An arginine on one strand of the target, a cupin from Eubacteriales, sits in the middle of the site studied here, within reach of all three binding loops of a 126-residue nanobody. The structures are models, so every effect on binding is a prediction rather than a measurement.

Target sequence: MVLKKENMSTVVRSRLKGGRGDISFLNFADCTGFRNCRLLSEMTLPVGASIGEHTHENESEYYIISEGTGLAVDNGVERIVEKGDLVVTNHGESHKLVNTGDVPLKAIAIIVTYQQ

Starting nanobody: QVQLVESGGGLVQAGDSLRLSCAASGRLSRNANIAWFRQAPGKEREFVAAILWSGDSRYYADSVRGRFTISKDNAKNTVNLRMNSLKSEDTAIYYCAADLKGNPYDYDNEDVYDYWGQGTQVTVSS

Co-folded model of the target and the binder:
């Protein structure tokens, strides 16, 4: 199956999880018909934008940094992230992502559900 | 088109448990979020809990985490909220809501929910 880019949607979320700014999500798929995948999207965080800290339950979220530089808070521990880095947040864990750079921060976000 | 009907509200004492049920008529999509919101008199409606219709993902407001449990029965087309250790601040009208698009991040944002029940009153006396 090939999902064509012209059929992909974009959603903008403001102050996501108590963060700052407007974060755009390019949804590669609506994940209907995918097993155990709830989100498959590229996020774009403008300069200074953030996703506030939040916890995952019965799912994991992965951020693959594709552009820019930022700060990830991984279970309360601050870590610098840059292109090529992976942030892994499993059940019961929390994370936060901040664009601390001077260009847009882009990440591919994937949510994998444990049972579906 | 989906219709939602809440039941199970009532008057209870602080420390008691109560189970709310939300019966859906019509088809819930696989990706749907089904949520409970509540509104106390004179306050803004606030998020309580949400569940993914075709999975195990569950979400809770910090104020209820550890006390409330959201669950579902796909065969009966119902979503339930078991409320333990009830406090007077849990007094509110509880609403069931559905977001058929299934927003994985905006599950706590009432504006993404297109279908709402009429609500059921929960009153917690001390």
């Amino acid at each position: 199956m090939v999902l064509k880019k012209e059929n992909m949607s974009t959603v903008v979320r403001s102050r996501l999880k108590g963060g700052r700014g407007d974060i755009s999500f390019l949804n590669f798929a609506d994940c209907t018909g995918f097993r155990n995948c709830r989100l498959l999207s590229e996020m774009t965080l403008p300069v200074g934008a953030s996703i506030g800290e939040h916890t995952h339950e019965n799912e994991s979220e992965y951020y693959i940094i594709s552009e820019g530089t930022g700060l990830a808070v991984d279970n309360g521990v601050e870590r610098i992230v840059e292109k090529g880095d992976l942030v892994v947040t499993n059940h019961g864990e929390s994370h936060k992502l901040v664009n601390t750079g001077d260009v847009p921060l882009k990440a591919i976000a994937i949510i994998v559900t444990y049972q579906q | 088109q989906v219709q939602l009907v809440e039941s199970g509200g009532g008057l209870v004492q602080a420390g008691d448990s109560l189970r709310l049920s939300c019966a859906a008529s019509g088809r819930l999509s696989r990706n749907a979020n089904i949520a409970w919101f509540r509104q106390a008199p004179g306050k803004e409606r606030e998020f309580v809990a949400a569940i993914l219709w075709s999975g195990d993902s569950r979400y809770y407001a910090d104020s209820v985490r550890g006390r409330f449990t959201i669950s579902k029965d796909n065969a009966k087309n119902t979503v339930n909220l078991r409320m333990n250790s009830l406090k007077s601040e849990d007094t509110a009208i509880y609403y069931c809501a559905a977001d058929l698009k299934g927003n994985p991040y905006d599950y706590d944002n009432e504006d993404v929910y297109d279908y709402w029940g009429q609500g059921t009153q929960v009153t917690v006396s001390s």

Numbering runs sequentially along each chain, not by an antibody scheme. That arginine is target Arg38, and it meets binder Asn33 in CDR1, Leu52 and Tyr59 in CDR2, and Pro104 in CDR3. Nearby, binder Tyr105 lies among target Leu16, Phe25, Leu39 and Glu61, while binder Asp106 and Asp108 form salt bridges with target Arg13 and Lys17. Each variant is built on the best design so far, the incumbent, and compared with it.

Does R58P leave the binder better or worse off than the incumbent?

Prediction: worse. Binder Arg58 in CDR2 only grazes target Glu57 and Asn58, yet with proline the complex cannot be modelled reliably. Proline restricts the backbone and lacks an amide hydrogen, so it may distort the loop. Arg58 stays.

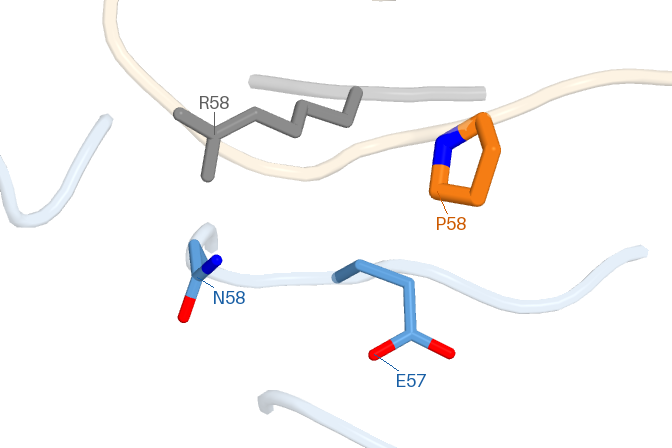
R58P near target Glu57 and Asn58, with the old side chain gray, the new one orange and target residues blue. In every panel, a dashed line is a polar contact in that particular model; a bond that most other predictions lack is treated as absent in the text.

Is G102E tolerated without loss of affinity?

Prediction: no, much affinity is lost. Binder Gly102 in CDR3 lies at the edge of target Arg38, and the glutamate variant finds no dependable placement. An acid near an arginine sounds attractive, but this spot may lack room for a side chain. Glycine stays.

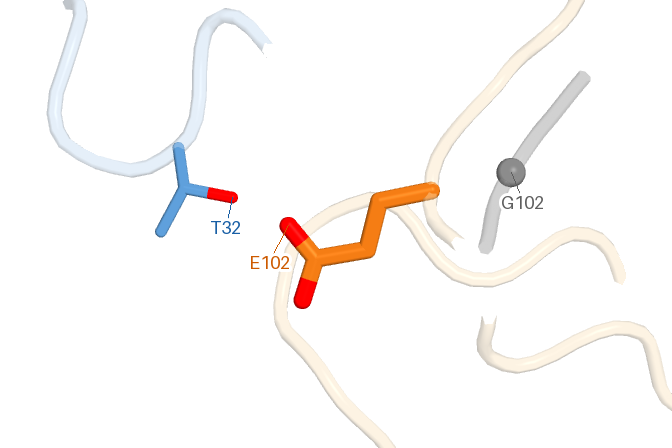
G102E near target Thr32, with the variant laid onto the earlier design's pose.

Which label fits N103Q: beneficial, detrimental or neutral?

Prediction: neutral. Binder Asn103 in CDR3 brushes target Arg13 and Arg38, and the longer glutamine finds no lasting partner. Binder Tyr105 also stops resting against target Glu61, at no evident cost. Neither amide seems to contribute much, and the incumbent stands.

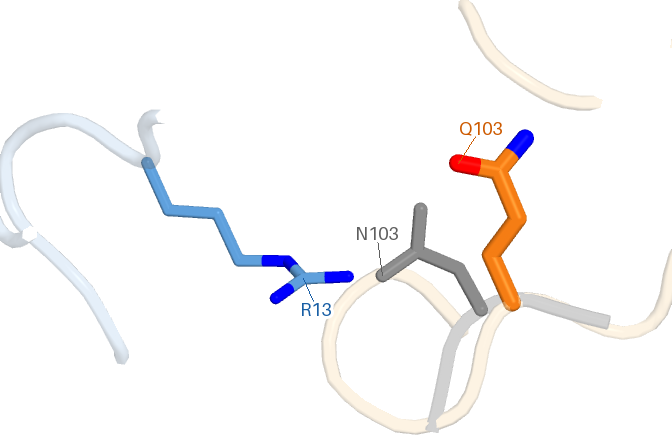
N103Q beside target Arg13.

Is the binder expected to bind better or worse with R30N?

Prediction: neither; binding looks about equal. Binder Arg30 in CDR1 hardly reaches target Phe34, and asparagine makes no consistent contact, which suggests a peripheral position. The mutation is not kept.

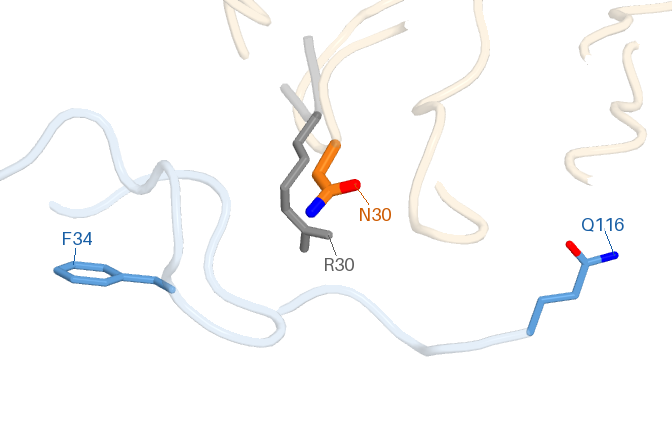
R30N with target Phe34 and Gln116.

Does predicted affinity survive N31H+L52Y?

Prediction: yes, and it even improves. In CDR1, binder His31 keeps the asparagine's contact with target Thr32 and adds a hydrogen bond to that residue's backbone. In CDR2, binder Tyr52 lies against target Arg38 as leucine did, but also reaches target Thr113. Aromatic rings generally suit the flat, charged end of an arginine. Either mutation could supply the gain, and the pair becomes the incumbent.

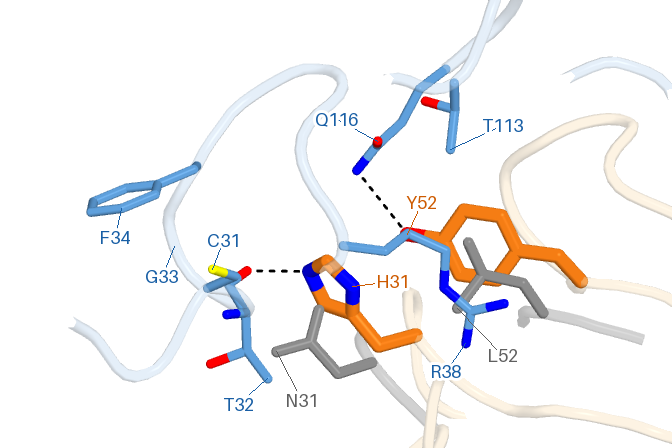
N31H+L52Y with target Thr32, Arg38, Thr113 and their neighbors.

Is Y105F beneficial, detrimental or neutral?

Prediction: strongly detrimental. In the incumbent, binder Tyr105 hydrogen-bonds to target Glu61 and Tyr63. Phenylalanine still nestles against target Arg13, Phe25 and Leu39 and keeps the backbone bond to target Lys17, but has no hydroxyl for Glu61 or Tyr63. This pocket apparently needs a polar tip as well as a ring, so tyrosine stays.

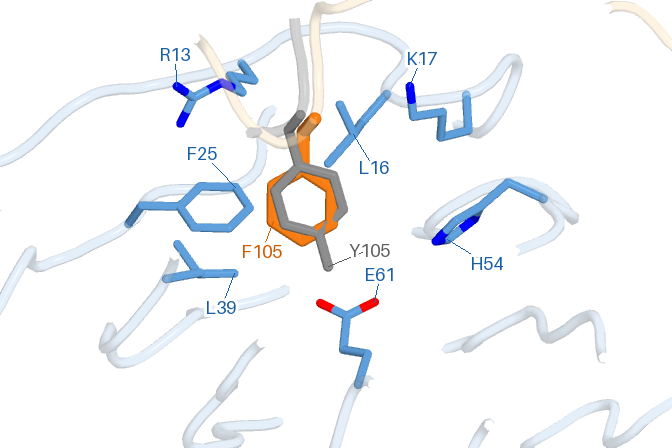
Y105F among target Arg13, Leu16, Lys17, Phe25, Leu39, His54 and Glu61.

Does Y59M make modelled binding better or worse?

Prediction: neither; the two look about level. Binder Tyr59 in CDR2 hydrogen-bonds to target Arg38 and Glu59, whereas methionine merely skims Arg38. Binder Asn33 and Gly102 lose their bonds to Arg38 too, but new ones appear from binder Arg30, Asp56 and Pro104 to target Thr32, Tyr114 and Arg38, respectively. The rearrangement may offset the losses. Tyr59 is retained.

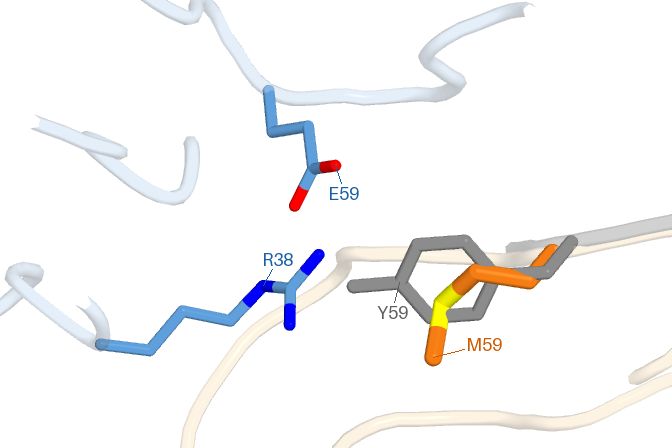
Y59M beside target Arg38 and Glu59.

Can the binder take G102R without losing affinity?

Prediction: no, the loss is large. In the incumbent, the backbone of binder Gly102 hydrogen-bonds to target Arg38. Arginine instead bonds to the backbones of target Asp30 and Arg38 and leans on Asp30, contacts that do not explain the decline. Since both charges fare badly here, size or backbone flexibility probably matters more than charge. Glycine stays.

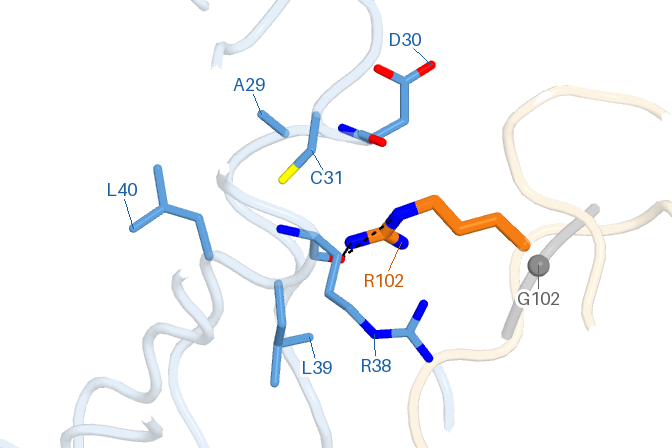
G102R with target Asp30, Arg38, Leu39 and nearby residues.

Would you call Y52N+G102P beneficial, detrimental or neutral?

Prediction: severely detrimental. No trustworthy arrangement of the complex emerges. Asparagine removes the ring of binder Tyr52 from target Arg38 and Thr113, while proline stiffens the backbone where binder Gly102 bonds to Arg38. The result fits the other substitutions at 102, but the blame cannot be divided. Both mutations are dropped.

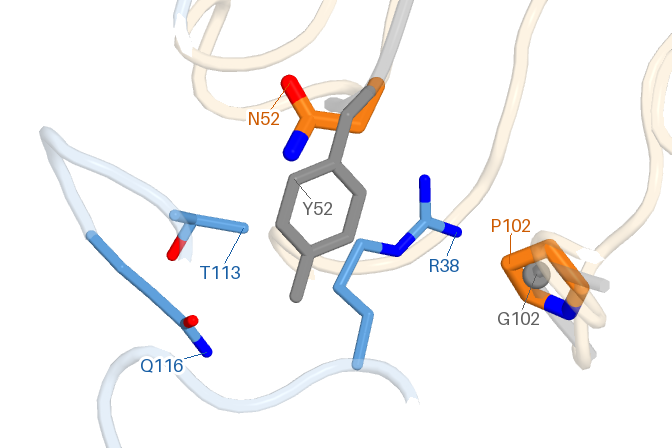
Y52N+G102P near target Arg38, Thr113 and Gln116, with the variant laid onto the earlier design's pose.

Does D56G leave the binder better or worse off?

Prediction: better. Binder Asp56 in CDR2 rests against target Asn58 and bonds to it through its backbone. Glycine keeps that bond and adds backbone hydrogen bonds to target Thr113 and Tyr114, while binder Ser57 gains bonds to Thr113. Removing the side chain probably lets the loop settle closer to the target's C-terminal stretch. This variant becomes the incumbent.

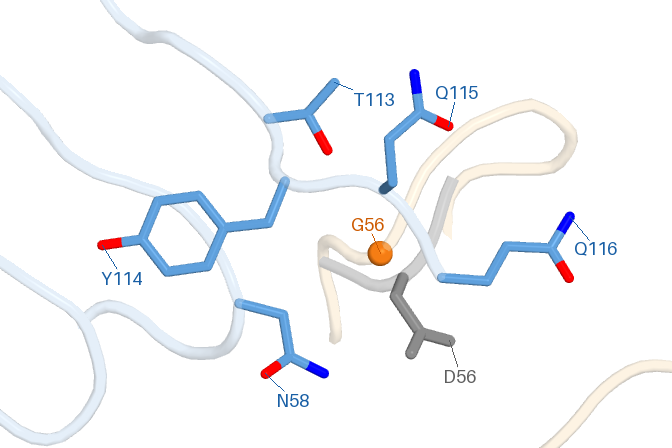
D56G with target Asn58 and the stretch from Thr113 to Gln116.

Is H31Y+P104K tolerated with predicted affinity intact?

Prediction: no, it falls steeply. The variant has no reliable docked structure. It replaces binder His31, which bonds to the backbone of target Thr32, and binder Pro104, which sits against target Arg38 and Leu39. Lysine could repel Arg38, or the larger ring could crowd Thr32, but neither is tested alone. The incumbent stands.

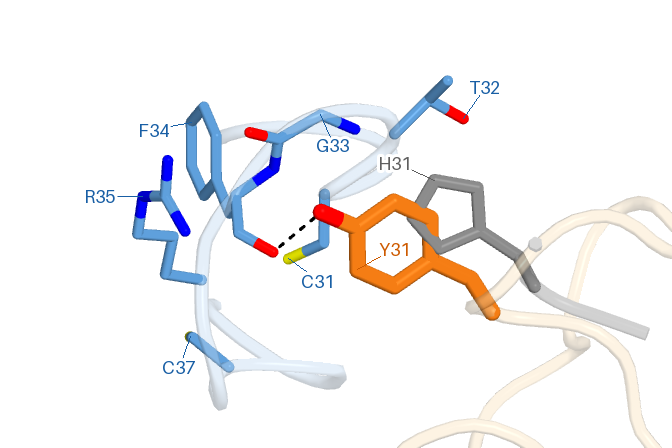
H31Y beside target Thr32 and its neighbors from Cys31 to Cys37.

Which label suits R58Y+D108T: beneficial, detrimental or neutral?

Prediction: highly detrimental. Binder Arg58 now shares a backbone-to-backbone hydrogen bond with target Glu57, and binder Asp108 in CDR3 pairs with target Lys17. Threonine cannot form that salt bridge, although the variant's placement is too uncertain to show which mutation does the harm. Neither is kept.

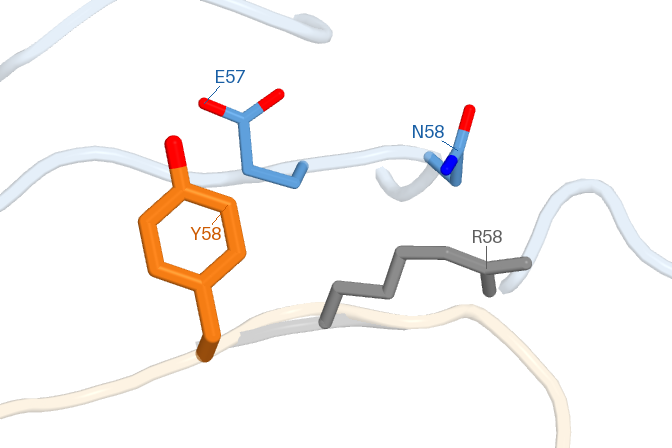
R58Y near target Glu57 and Asn58.

Is modelled binding better or worse with R58T?

Prediction: worse. Threonine preserves the backbone bond to target Glu57, but binder Gly56 loses its bonds to target Thr113 and Tyr114, and binder Ser57 loses its backbone bond to Thr113. Taken with the proline and tyrosine variants, this suggests that binder Arg58 helps hold CDR2 in shape. It stays.

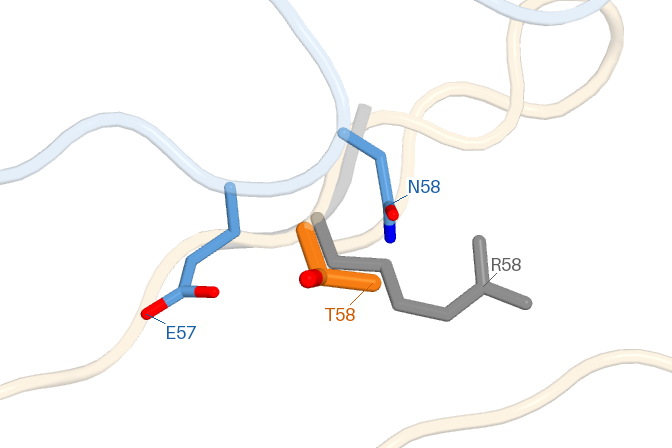
R58T near target Glu57 and Asn58.

Does the binder tolerate Y52F+Y107E without loss of affinity?

Prediction: no, affinity drops sharply. Binder Phe52 touches target Arg38 and Thr113 as tyrosine did. In CDR3, binder Glu107 trades the tyrosine's hydrogen bond and close fit with target Lys17 for a salt bridge. Although binder Tyr105 gains contacts, binder His31 loses its bond to target Thr32, and binder Asn33 and Gly102 lose theirs to Arg38. Those losses may outweigh the new charge pair, and either mutation could cause them. Both tyrosines stay.

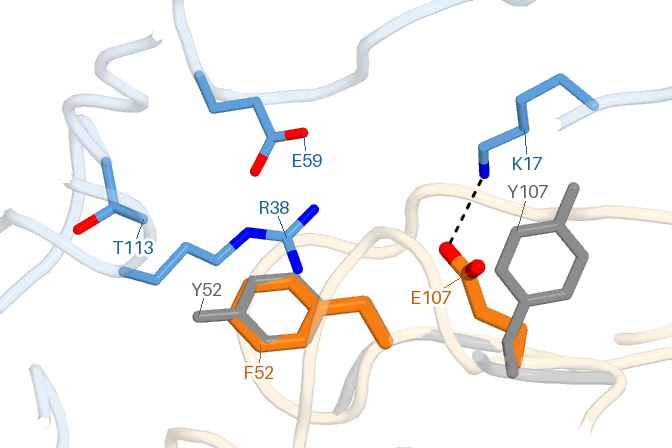
Y52F+Y107E with target Lys17, Arg38, Glu59 and Thr113, the old binder laid onto the new pose.

Is N103F best labelled beneficial, detrimental or neutral?

Prediction: beneficial. Where binder Asn103 only brushed target Arg13 and Arg38, phenylalanine fits against target Val11, Phe25 and Leu39. Covering this hydrophobic patch is the likely gain, and one that glutamine does not offer. Binder Tyr105 shifts from target Arg13 toward Lys17, His54 and Tyr63, while the hydrogen bonds from binder His31 to target Thr32 and binder Tyr107 to Lys17 lapse. The mutation is kept.

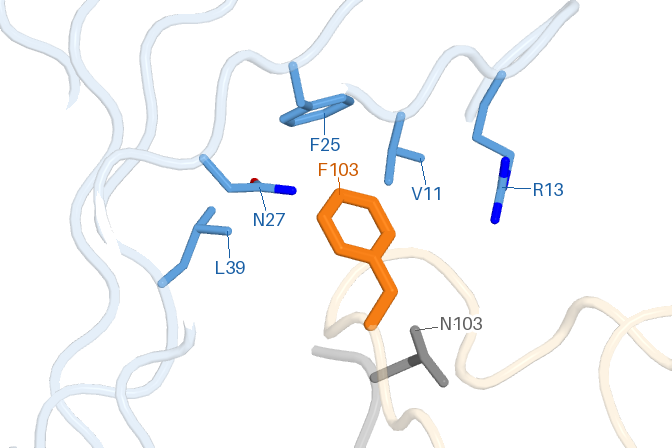
N103F among target Val11, Arg13, Phe25, Asn27 and Leu39.

The best design overall carries N31H+L52Y+D56G+N103F. Its interface is modelled with confidence, and it is predicted to bind far better than the starting nanobody.

Final nanobody: QVQLVESGGGLVQAGDSLRLSCAASGRLSRHANIAWFRQAPGKEREFVAAIYWSGGSRYYADSVRGRFTISKDNAKNTVNLRMNSLKSEDTAIYYCAADLKGFPYDYDNEDVYDYWGQGTQVTVSS

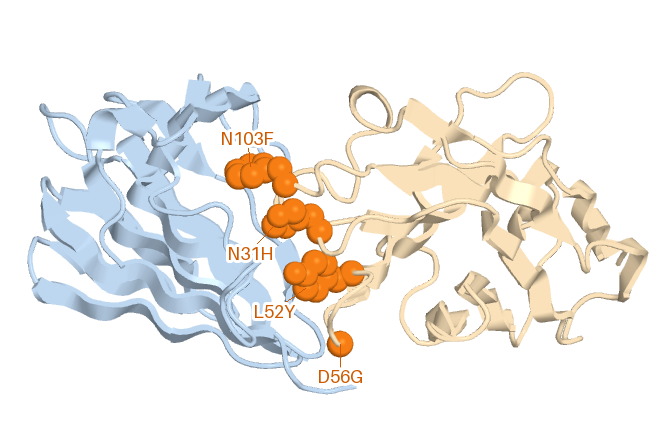
The whole final complex, with the target pale blue, the binder pale orange and the side chains that differ from the start as orange spheres.

For this target, the predictions favor a CDR3 with Phe103 on the hydrophobic patch of target Val11, Phe25 and Leu39, and Tyr105 offering its hydroxyl to target Glu61 and Tyr63. Around target Arg38 they favor binder Gly102, with Asn33 and Pro104 retained and Tyr52 adopted together with His31. In CDR2 they favor Gly56, whose backbone meets target Thr113 and Tyr114, supported by Arg58. Binder Asp106 and Asp108 supply acids for target Arg13 and Lys17, and Tyr107 rests on Lys17, though none of these is tested alone.

Binder positions 30 and 59 each accept the one substitution tried. The models argue against adding a side chain at 102, removing the hydroxyl at 105, replacing Arg58, or assuming that an extra charged contact will improve the fit.